Scientist: The target is a bacterial archease domain-containing protein: MKAVPRKRRRHWKYRQLAHTADLGWKIWGRSLKEIYANAAAALTSTLTDRRNLRLRETREITVEAPDREALLVTWLNYLLYLYDVEGFLGRDFHILELTPERLSAQARGDIFDPARHVGKTAVKAATYHHLEINPQDHGWQATVILDL

The starting antibody Fv, numbered sequentially along each chain, is: VH: DVQLQESGPSLVKPSQTLSLTCSVTGDTLSIQLWSWIRKFPGNRLEYMGYVFSDGSTYYNPSLKSRISITRDTSKNQYYLDLNSVTTEDTATYYCANGIAEYWGQGTLVTVSA VL: DIVLTQSPATLSVTPGNSVSLSCRASQSVESNLHWYQQKSHESPRLLIKFASTRDSGIPSRFSGSGSGTDFTLSINSVETEDFGMYFCQQIESFPKTFGGGTKLEIK

Predicted starting complex, target first:
């Protein structure tokens, strides 16, 4: 199975992979911090139309995991948790601290309101399936599969 | 606030196992990694390893055949076992969180016959 | 392992003067470098986290700078309570190694 033909890549922070029942994202960043921020943006774009989110709410988030791959999954699943329990949907993600085991971030966004927002795709979890974070010539790329 | 306290013997004989306990109190909700660090005479610090909340561990390769770090979530404690010690293991032992933001007060362990 | 080289090994300073302590990494650690102070019979005290962020309660005379491989801890107008050992630690790569330390002596 081949990936969708690409356009000039300088404009893409993330792109949906052409694939089956689960939803996959390819993510690019100039740094690892950008990878984690762009992954969060991809998750939010799966859940709702990001253009309709206002910056009304802020969350300070700290997560830990044993390695970078586990940290990415933990990060995305924590954002899903905030959506599930508080209705919080982040639009802007500022990664403040990042080691292989620790991520601290400020997420700014909105509380889901059916009068203002559209629920798109429900996501059960970010998964370890085909999970990759790899260096590239001038940055990084990652692949993450969401379980729908 | 997070507070860490080491406890255990101050004297261990060569070839025995050095066993220490770290007791943790305070707001630990966001802290998933717990580590041991030691300081040798002469001010050299060595990061020994850590344990994650699910029990997974990472050990300094210089120690990996001798070191074990474990946890007991019901007691809010984690443990260091260092096997087959020699006088070169004499050091002050500290527990800390994984990226060493919070440190215990340290306990001097002397390895001597 | 990433090696951190601190210099100088000992630094003597008259209170009121300013000093800079150096930490050089054998490969890039990005900004994942901590600075500690350790006085006799005490545990290390975190001064600067992530290269440049002062930890809570640390006096403003302490500041950190640098990224990649070269890092500096600056102490403006050294005070007598600043005497002791200073260590850097990288947290970019396991094992999370420490520098050999700089002893700051007050004269």
């Amino acid at each position: 199975m081949k990936a969708v033909p690409r356009k000039r890549r300088r404009h893409w922070k993330y792109r949906q992979l052409a694939h089956t029942a689960d939803l996959g994202w390819k993510i690019w960043g100039r740094s690892l911090k950008e990878i984690y921020a762009n992954a969060a943006a991809a998750l939010t774009s799966t859940l709702t139309d990001r253009r309709n989110l206002r910056l009304r709410e802020t969350r300070e988030i700290t997560v830990e995991a044993p390695d970078r791959e586990a940290l990415l999954v933990t990060w995305l699943n924590y954002l899903l948790y905030l959506y599930d329990v508080e209705g919080f949907l982040g639009r802007d993600f500022h990664i403040l601290e990042l080691t292989p085991e620790r991520l601290s971030a400020q997420a700014r966004g909105d509380i889901f309101d059916p009068a203002r927002h559209v629920g798109k795709t429900a996501v059960k979890a970010a998964t370890y399936h085909h999970l990759e974070i790899n260096p590239q010539d001038h940055g990084w790329q990652a692949t993450v599969i969401l379980d729908l | 606030d997070v507070q860490l306290q080491e406890s255990g013997p101050s004297l261990v004989k060569p070839s025995q196992t050095l066993s220490l306990t770290c007791s943790v109190t305070g707001d630990t909700l966001s802290i998933q990694l717990w580590s041991w660090i030691r300081k040798f005479p002469g001010n050299r610090l060595e990061y020994m390893g850590y344990v994650f909340s699910d029990g997974s561990t990472y050990y300094n390769p210089s120690l990996k055949s001798r070191i074990s770090i474990t946890r007991d979530t019901s007691k809010n404690q984690y443990y260091l076992d260092l096997n087959s010690v020699t006088t070169e293991d004499t050091a002050t032992y500290y527990c800390a969180n994984g990226i060493a933001e919070y440190w215990g007060q340290g306990t001097l362990v002397t390895v001597s016959a | 392992d990433i090696v951190l080289t601190q210099s100088p090994a000992t630094l003597s300073v008259t209170p009121g003067n300013s000093v800079s302590l150096s930490c050089r990494a054998s490969q890039s650690v990005e900004s994942n470098l901590h600075w500690y102070q350790q006085k006799s019979h005490e545990s290390p005290r975190l001064l600067i986290k992530f290269a440049s962020t002062r930890d809570s309660g640390i006096p403003s005379r302490f500041s950190g700078s640098g990224s990649g491989t070269d890092f500096t801890l600056s102490i403006n107008s050294v005070e007598t309570e600043d005497f002791g050992m200073y260590f850097c630690q990288q947290i970019e790569s396991f094992p999370k190694t420490f520098g050999g330390g700089t002893k700051l002596e007050i004269k």

Colleague: All structures and binding effects here are computed predictions, not measurements.

Scientist: True or false: light S31D with light F94N weakens binding.

Colleague: False, predicted binding strengthens, and this variant becomes the incumbent. Neither original residue has a steady partner on the target. Now light D31 forms a salt bridge with target K33, and light N94 hydrogen-bonds to target E101. Light E92 also gains a backbone hydrogen bond to target R68, while heavy Q32 stops packing against target E64. Both new polar contacts plausibly help, but their contributions cannot be separated.

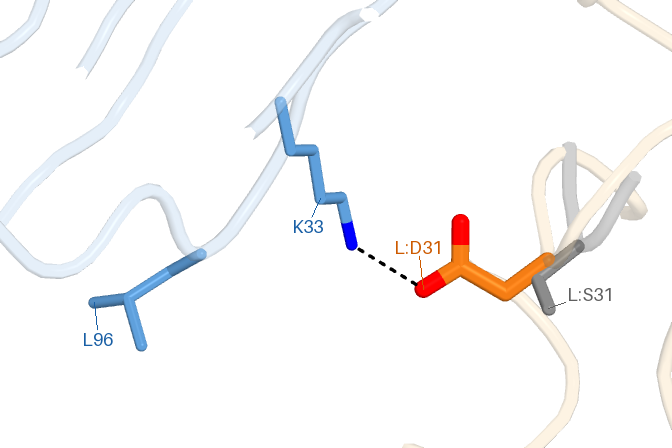
Light S31D beside target K33 and L96, with the old side chain gray, the new one orange and target residues blue. In every panel, a dashed line is a polar contact in that particular model; only those that persist from model to model count as bonds in the text.

Scientist: Does light K96R improve affinity?

Colleague: No, predicted affinity drops sharply. Light K96 makes a salt bridge with target E101, and with arginine no reliable binding arrangement emerges. The charge is preserved, so perhaps the bulkier guanidinium group fits poorly.

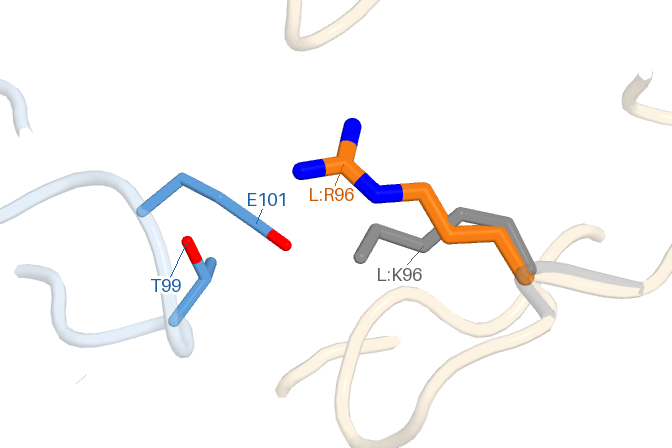
Light K96R laid onto the incumbent's pose, with target T99 and E101.

Scientist: Good or bad for binding: light F50R?

Colleague: Very bad, in the prediction. The phenylalanine lies against target E97 and T99. Arginine keeps the T99 contact and forms a salt bridge with E97, but the antibody shifts. Heavy Q32 and L33 lose their backbone hydrogen bonds to target E64, and fresh packing around target A65 and P66 apparently cannot compensate.

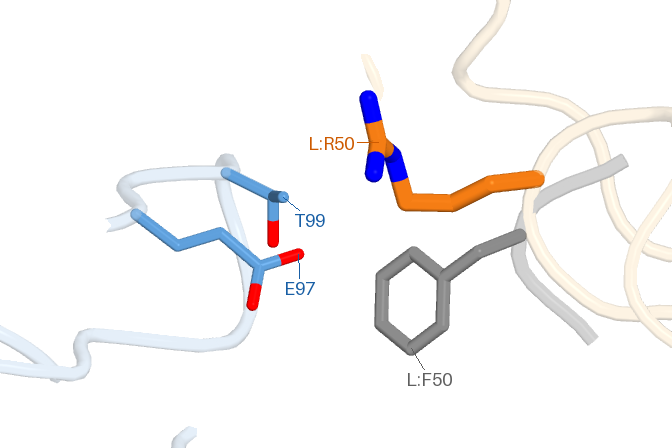
Light F50R with target E97 and T99, the incumbent laid onto the new pose.

Scientist: True or false: heavy S30H with light K96N makes a weaker binder.

Colleague: True, it is predicted to be far weaker and cannot be placed with confidence. Heavy S30 only grazes target E64, whereas light K96 pairs with target E101. Losing that charge is the likelier cause, though the histidine may contribute.

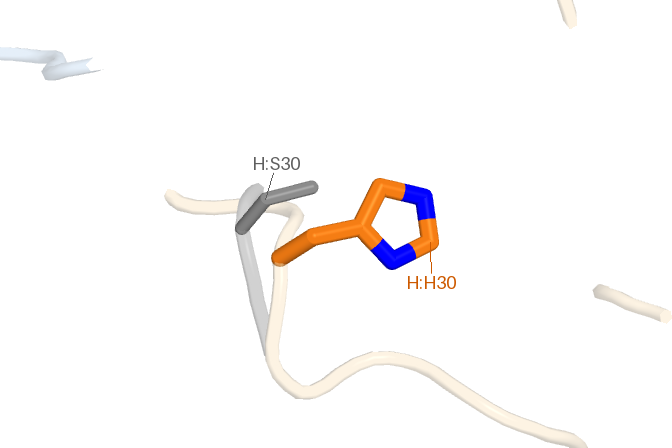
Heavy S30H laid onto the incumbent's pose, with no target residue near enough to draw.

Scientist: Tell me whether heavy I99Y with light F50S improves affinity.

Colleague: No, computed affinity falls steeply. The tyrosine keeps isoleucine's contact with target R102 and adds packing and a hydrogen bond to target T99. The small serine, however, only brushes target E97, where phenylalanine covers both E97 and T99. The backbone hydrogen bonds to target E64 also go, and the losses seem to outweigh the gains.

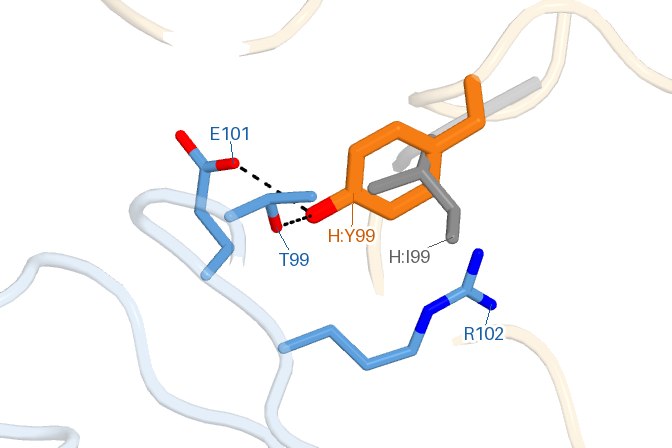
Heavy I99Y with target T99, E101 and R102.

Scientist: Is heavy N97Y good or bad for binding?

Colleague: Bad, as modelled. The asparagine lightly touches target R102, and the tyrosine finds no lasting partner. Heavy S56 gains contact with target P66, but heavy Q32 and L33 lose their hold on target E64, suggesting that the added bulk disturbs the neighboring loop.

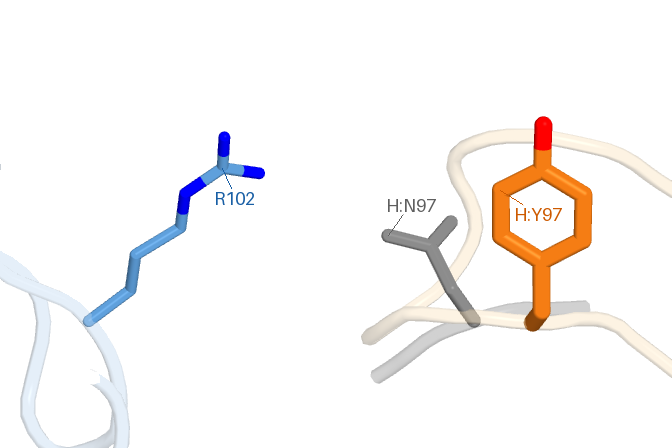
Heavy N97Y with target R102.

Scientist: True or false: heavy F52V with heavy N97D weakens binding.

Colleague: True, predicted binding is much weaker, with no dependable pose. Heavy F52 spreads across target E64, A65 and P66, a surface valine is probably too small to cover. Aspartate might seem suited to nearby target R102, but its own effect is hidden in this pair.

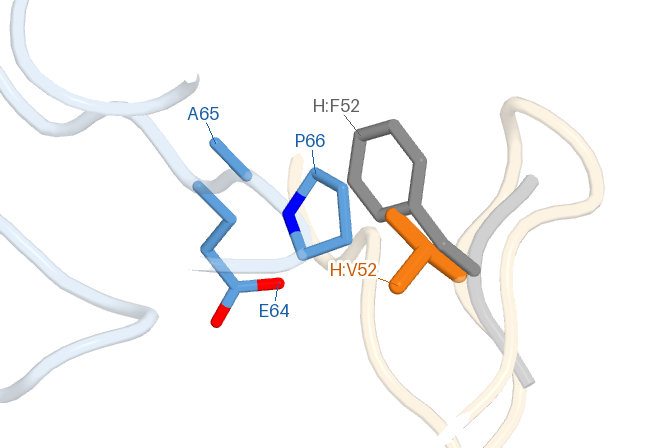
Heavy F52V laid onto the incumbent's pose, with target E64, A65 and P66.

Scientist: Does affinity improve with heavy L33K and light N94R?

Colleague: No, expected affinity drops a long way, and the complex is uncertain. In the incumbent, heavy L33 rests against target E64 and E101, and light N94 hydrogen-bonds to that same E101. Positive charges look complementary, but these long side chains may lack room, especially with light K96 already there.

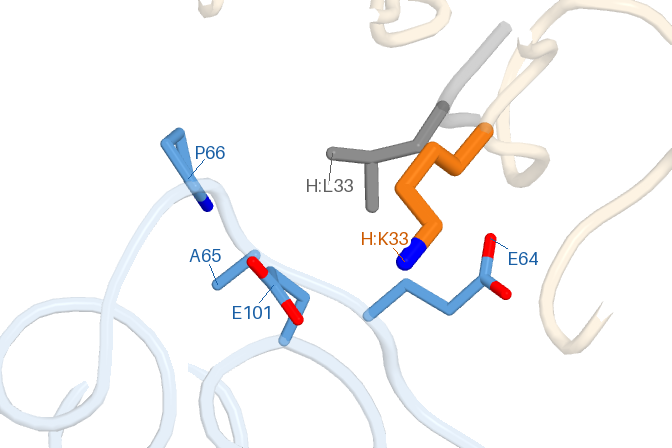
Heavy L33K with target E64, A65, P66 and E101.

Scientist: Good or bad: light N32L?

Colleague: Very bad for predicted binding. The asparagine hydrogen-bonds to the backbone of target L98, which leucine's side chain cannot do; it leans on target T99 instead. Light K49 gains a salt bridge to target E97, but light D31 loses target K33 and heavy Y50 loses target E101. The amide may help align the wider interface.

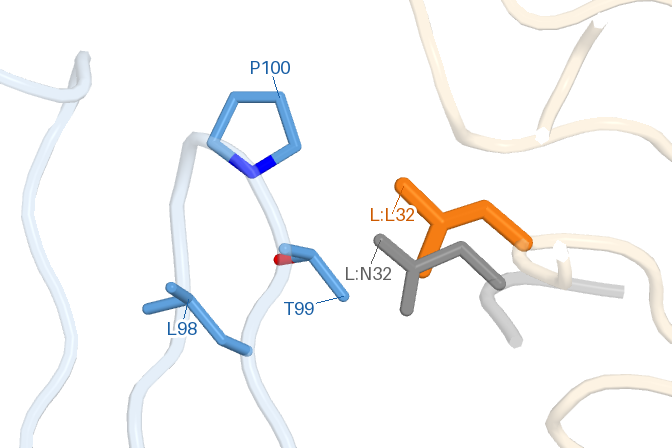
Light N32L with target L98, T99 and P100.

Scientist: True or false: heavy S56T with heavy I99R gives a weaker binder.

Colleague: True, far weaker by prediction. Threonine sits more firmly against target P66 than serine does. Arginine, like isoleucine, touches target R102, but brings positive charge beside it. Heavy E101 loses its salt bridge to that residue, and heavy L33 lets go of target E64. Repulsion is a reasonable suspect, though neither replacement is tested alone.

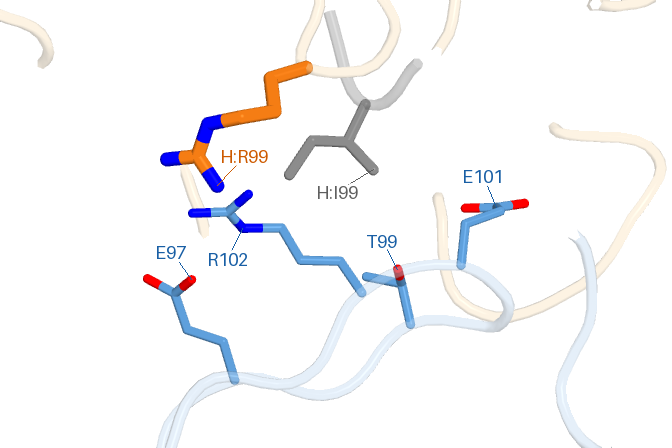
Heavy I99R with target E97, T99, E101 and R102.

Scientist: Can you tell me whether heavy L33A improves affinity?

Colleague: Predicted affinity holds about steady, so the incumbent stays. Leucine contacts target E64 and E101, while alanine meets target P66 in a different pose. The contacts do not explain why the two come out even.

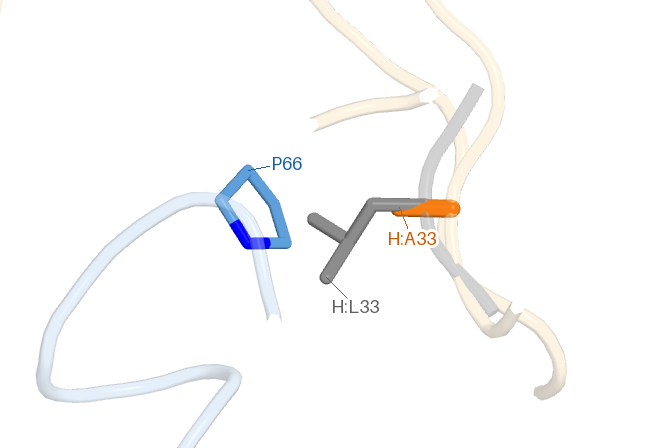
Heavy L33A with target P66, the incumbent laid onto the new pose.

Scientist: Good or bad for binding: light I91L with light E92F?

Colleague: Good, the prediction says, and both join the incumbent. Light F92 gives up glutamate's salt bridge to target R68, keeps the backbone hydrogen bond, and settles against target L32 and W140. Light L91 only skims target T99 and P100, where isoleucine packs against T99. Elsewhere, light K49 gains a salt bridge to target E97 as heavy E101 loses its own to target R102. Covering the hydrophobic patch may drive the gain, but the replacements share the credit.

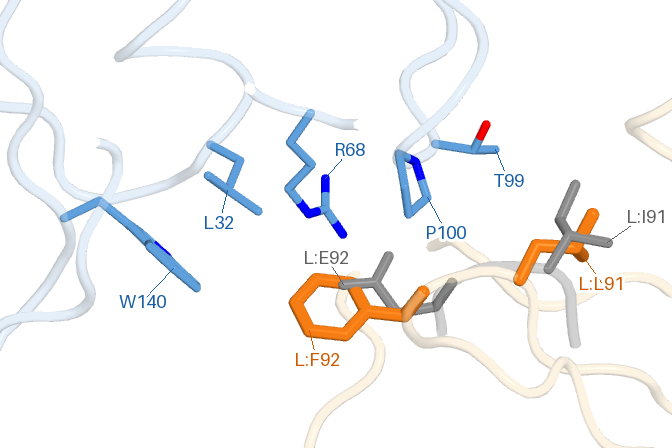
Light E92F and I91L with target L32, R68, T99, P100 and W140.

Scientist: True or false: heavy F52I weakens binding.

Colleague: True, modelled binding weakens. Isoleucine retains the contacts with target A65 and P66 but misses E64. Hydrophobicity alone seems insufficient without the ring's reach, which also fits the earlier valine variant.

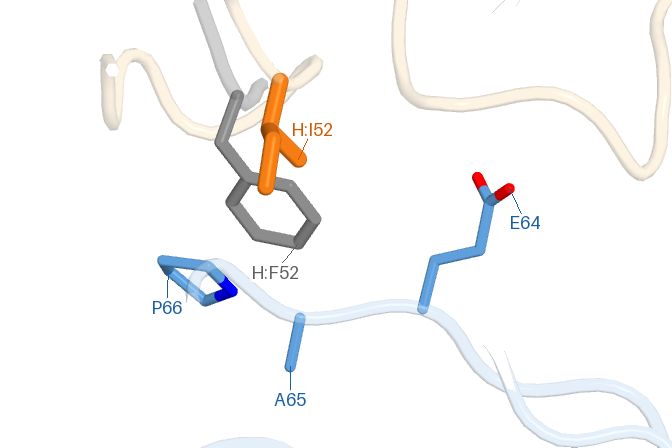
Heavy F52I with target E64, A65 and P66.

Scientist: Do heavy Y50I and light N32Y improve affinity?

Colleague: No, computed affinity plunges, leaving no trustworthy pose. Heavy Y50 hydrogen-bonds to target E101 and the backbone of target P66, and light N32 to the backbone of target L98. The variant removes a ring at one site and puts one in place of a compact amide at the other; either could be responsible.

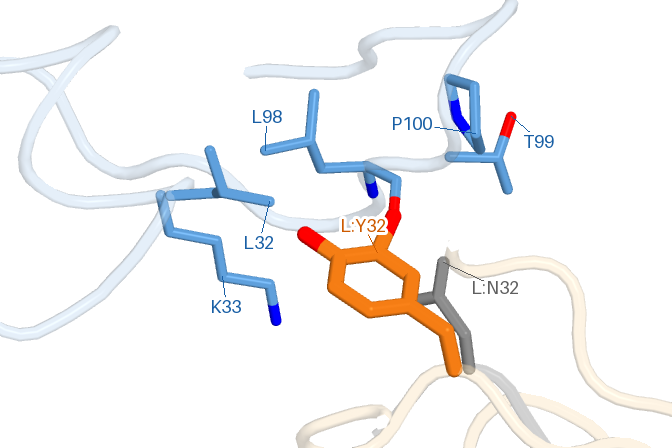
Light N32Y with target L32, K33, L98, T99 and P100.

Scientist: Good or bad for binding: heavy Y50F?

Colleague: Good, as predicted, and it becomes the incumbent. Removing the hydroxyl sacrifices both hydrogen bonds, yet the ring still lies against target E101 and now packs against target P66. Light E30 also gains contact with target S31. Perhaps those bonds do not repay the cost of stripping water from the hydroxyl.

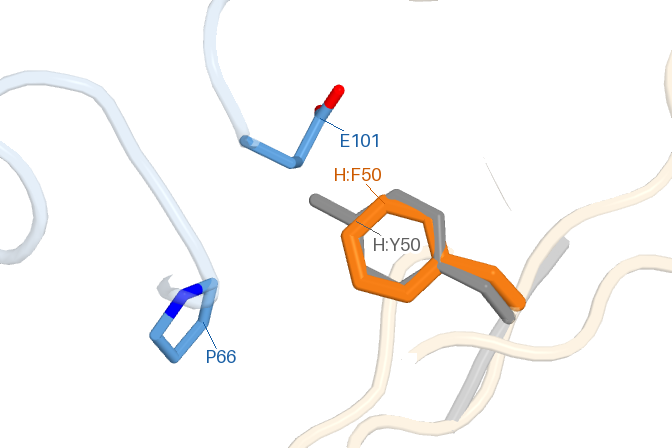
Heavy Y50F with target P66 and E101.

Scientist: Which design is best overall?

Colleague: The one carrying heavy Y50F and light S31D, I91L, E92F and F94N. It has a confidently modelled interface and is predicted to bind far better than the start: VH: DVQLQESGPSLVKPSQTLSLTCSVTGDTLSIQLWSWIRKFPGNRLEYMGFVFSDGSTYYNPSLKSRISITRDTSKNQYYLDLNSVTTEDTATYYCANGIAEYWGQGTLVTVSA VL: DIVLTQSPATLSVTPGNSVSLSCRASQSVEDNLHWYQQKSHESPRLLIKFASTRDSGIPSRFSGSGSGTDFTLSINSVETEDFGMYFCQQLFSNPKTFGGGTKLEIK

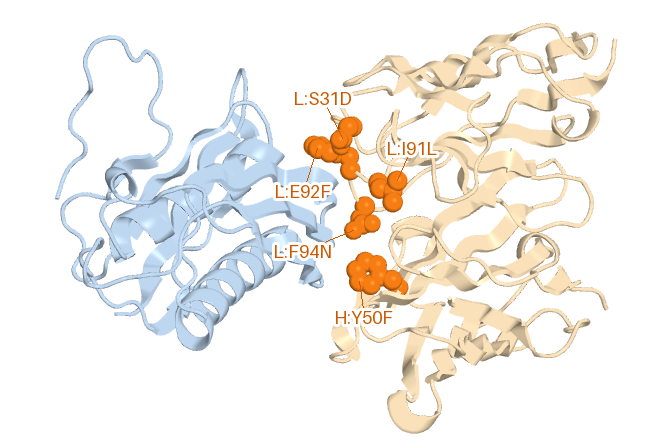
The final complex, with the target pale blue, the antibody pale orange and side chains that differ from the start as orange spheres.

Scientist: What does this target want from a binder?

Colleague: The predictions favor aromatic rings at heavy 50 and 52 around target P66, at light 50 over target E97 and T99, and probably at light 92 against target L32 and W140. Around them, they favor well-fitted polar partners: light N32 for the backbone of target L98, light K96 and N94 for target E101, and light D31 for target K33.

They disfavor swapping those rings for smaller or charged side chains, making light 32 hydrophobic, or substituting even arginine at light 96. Positive charge beside target R102 looks risky, as does gaining a contact at the cost of both backbone hydrogen bonds from heavy 32 and 33 to target E64.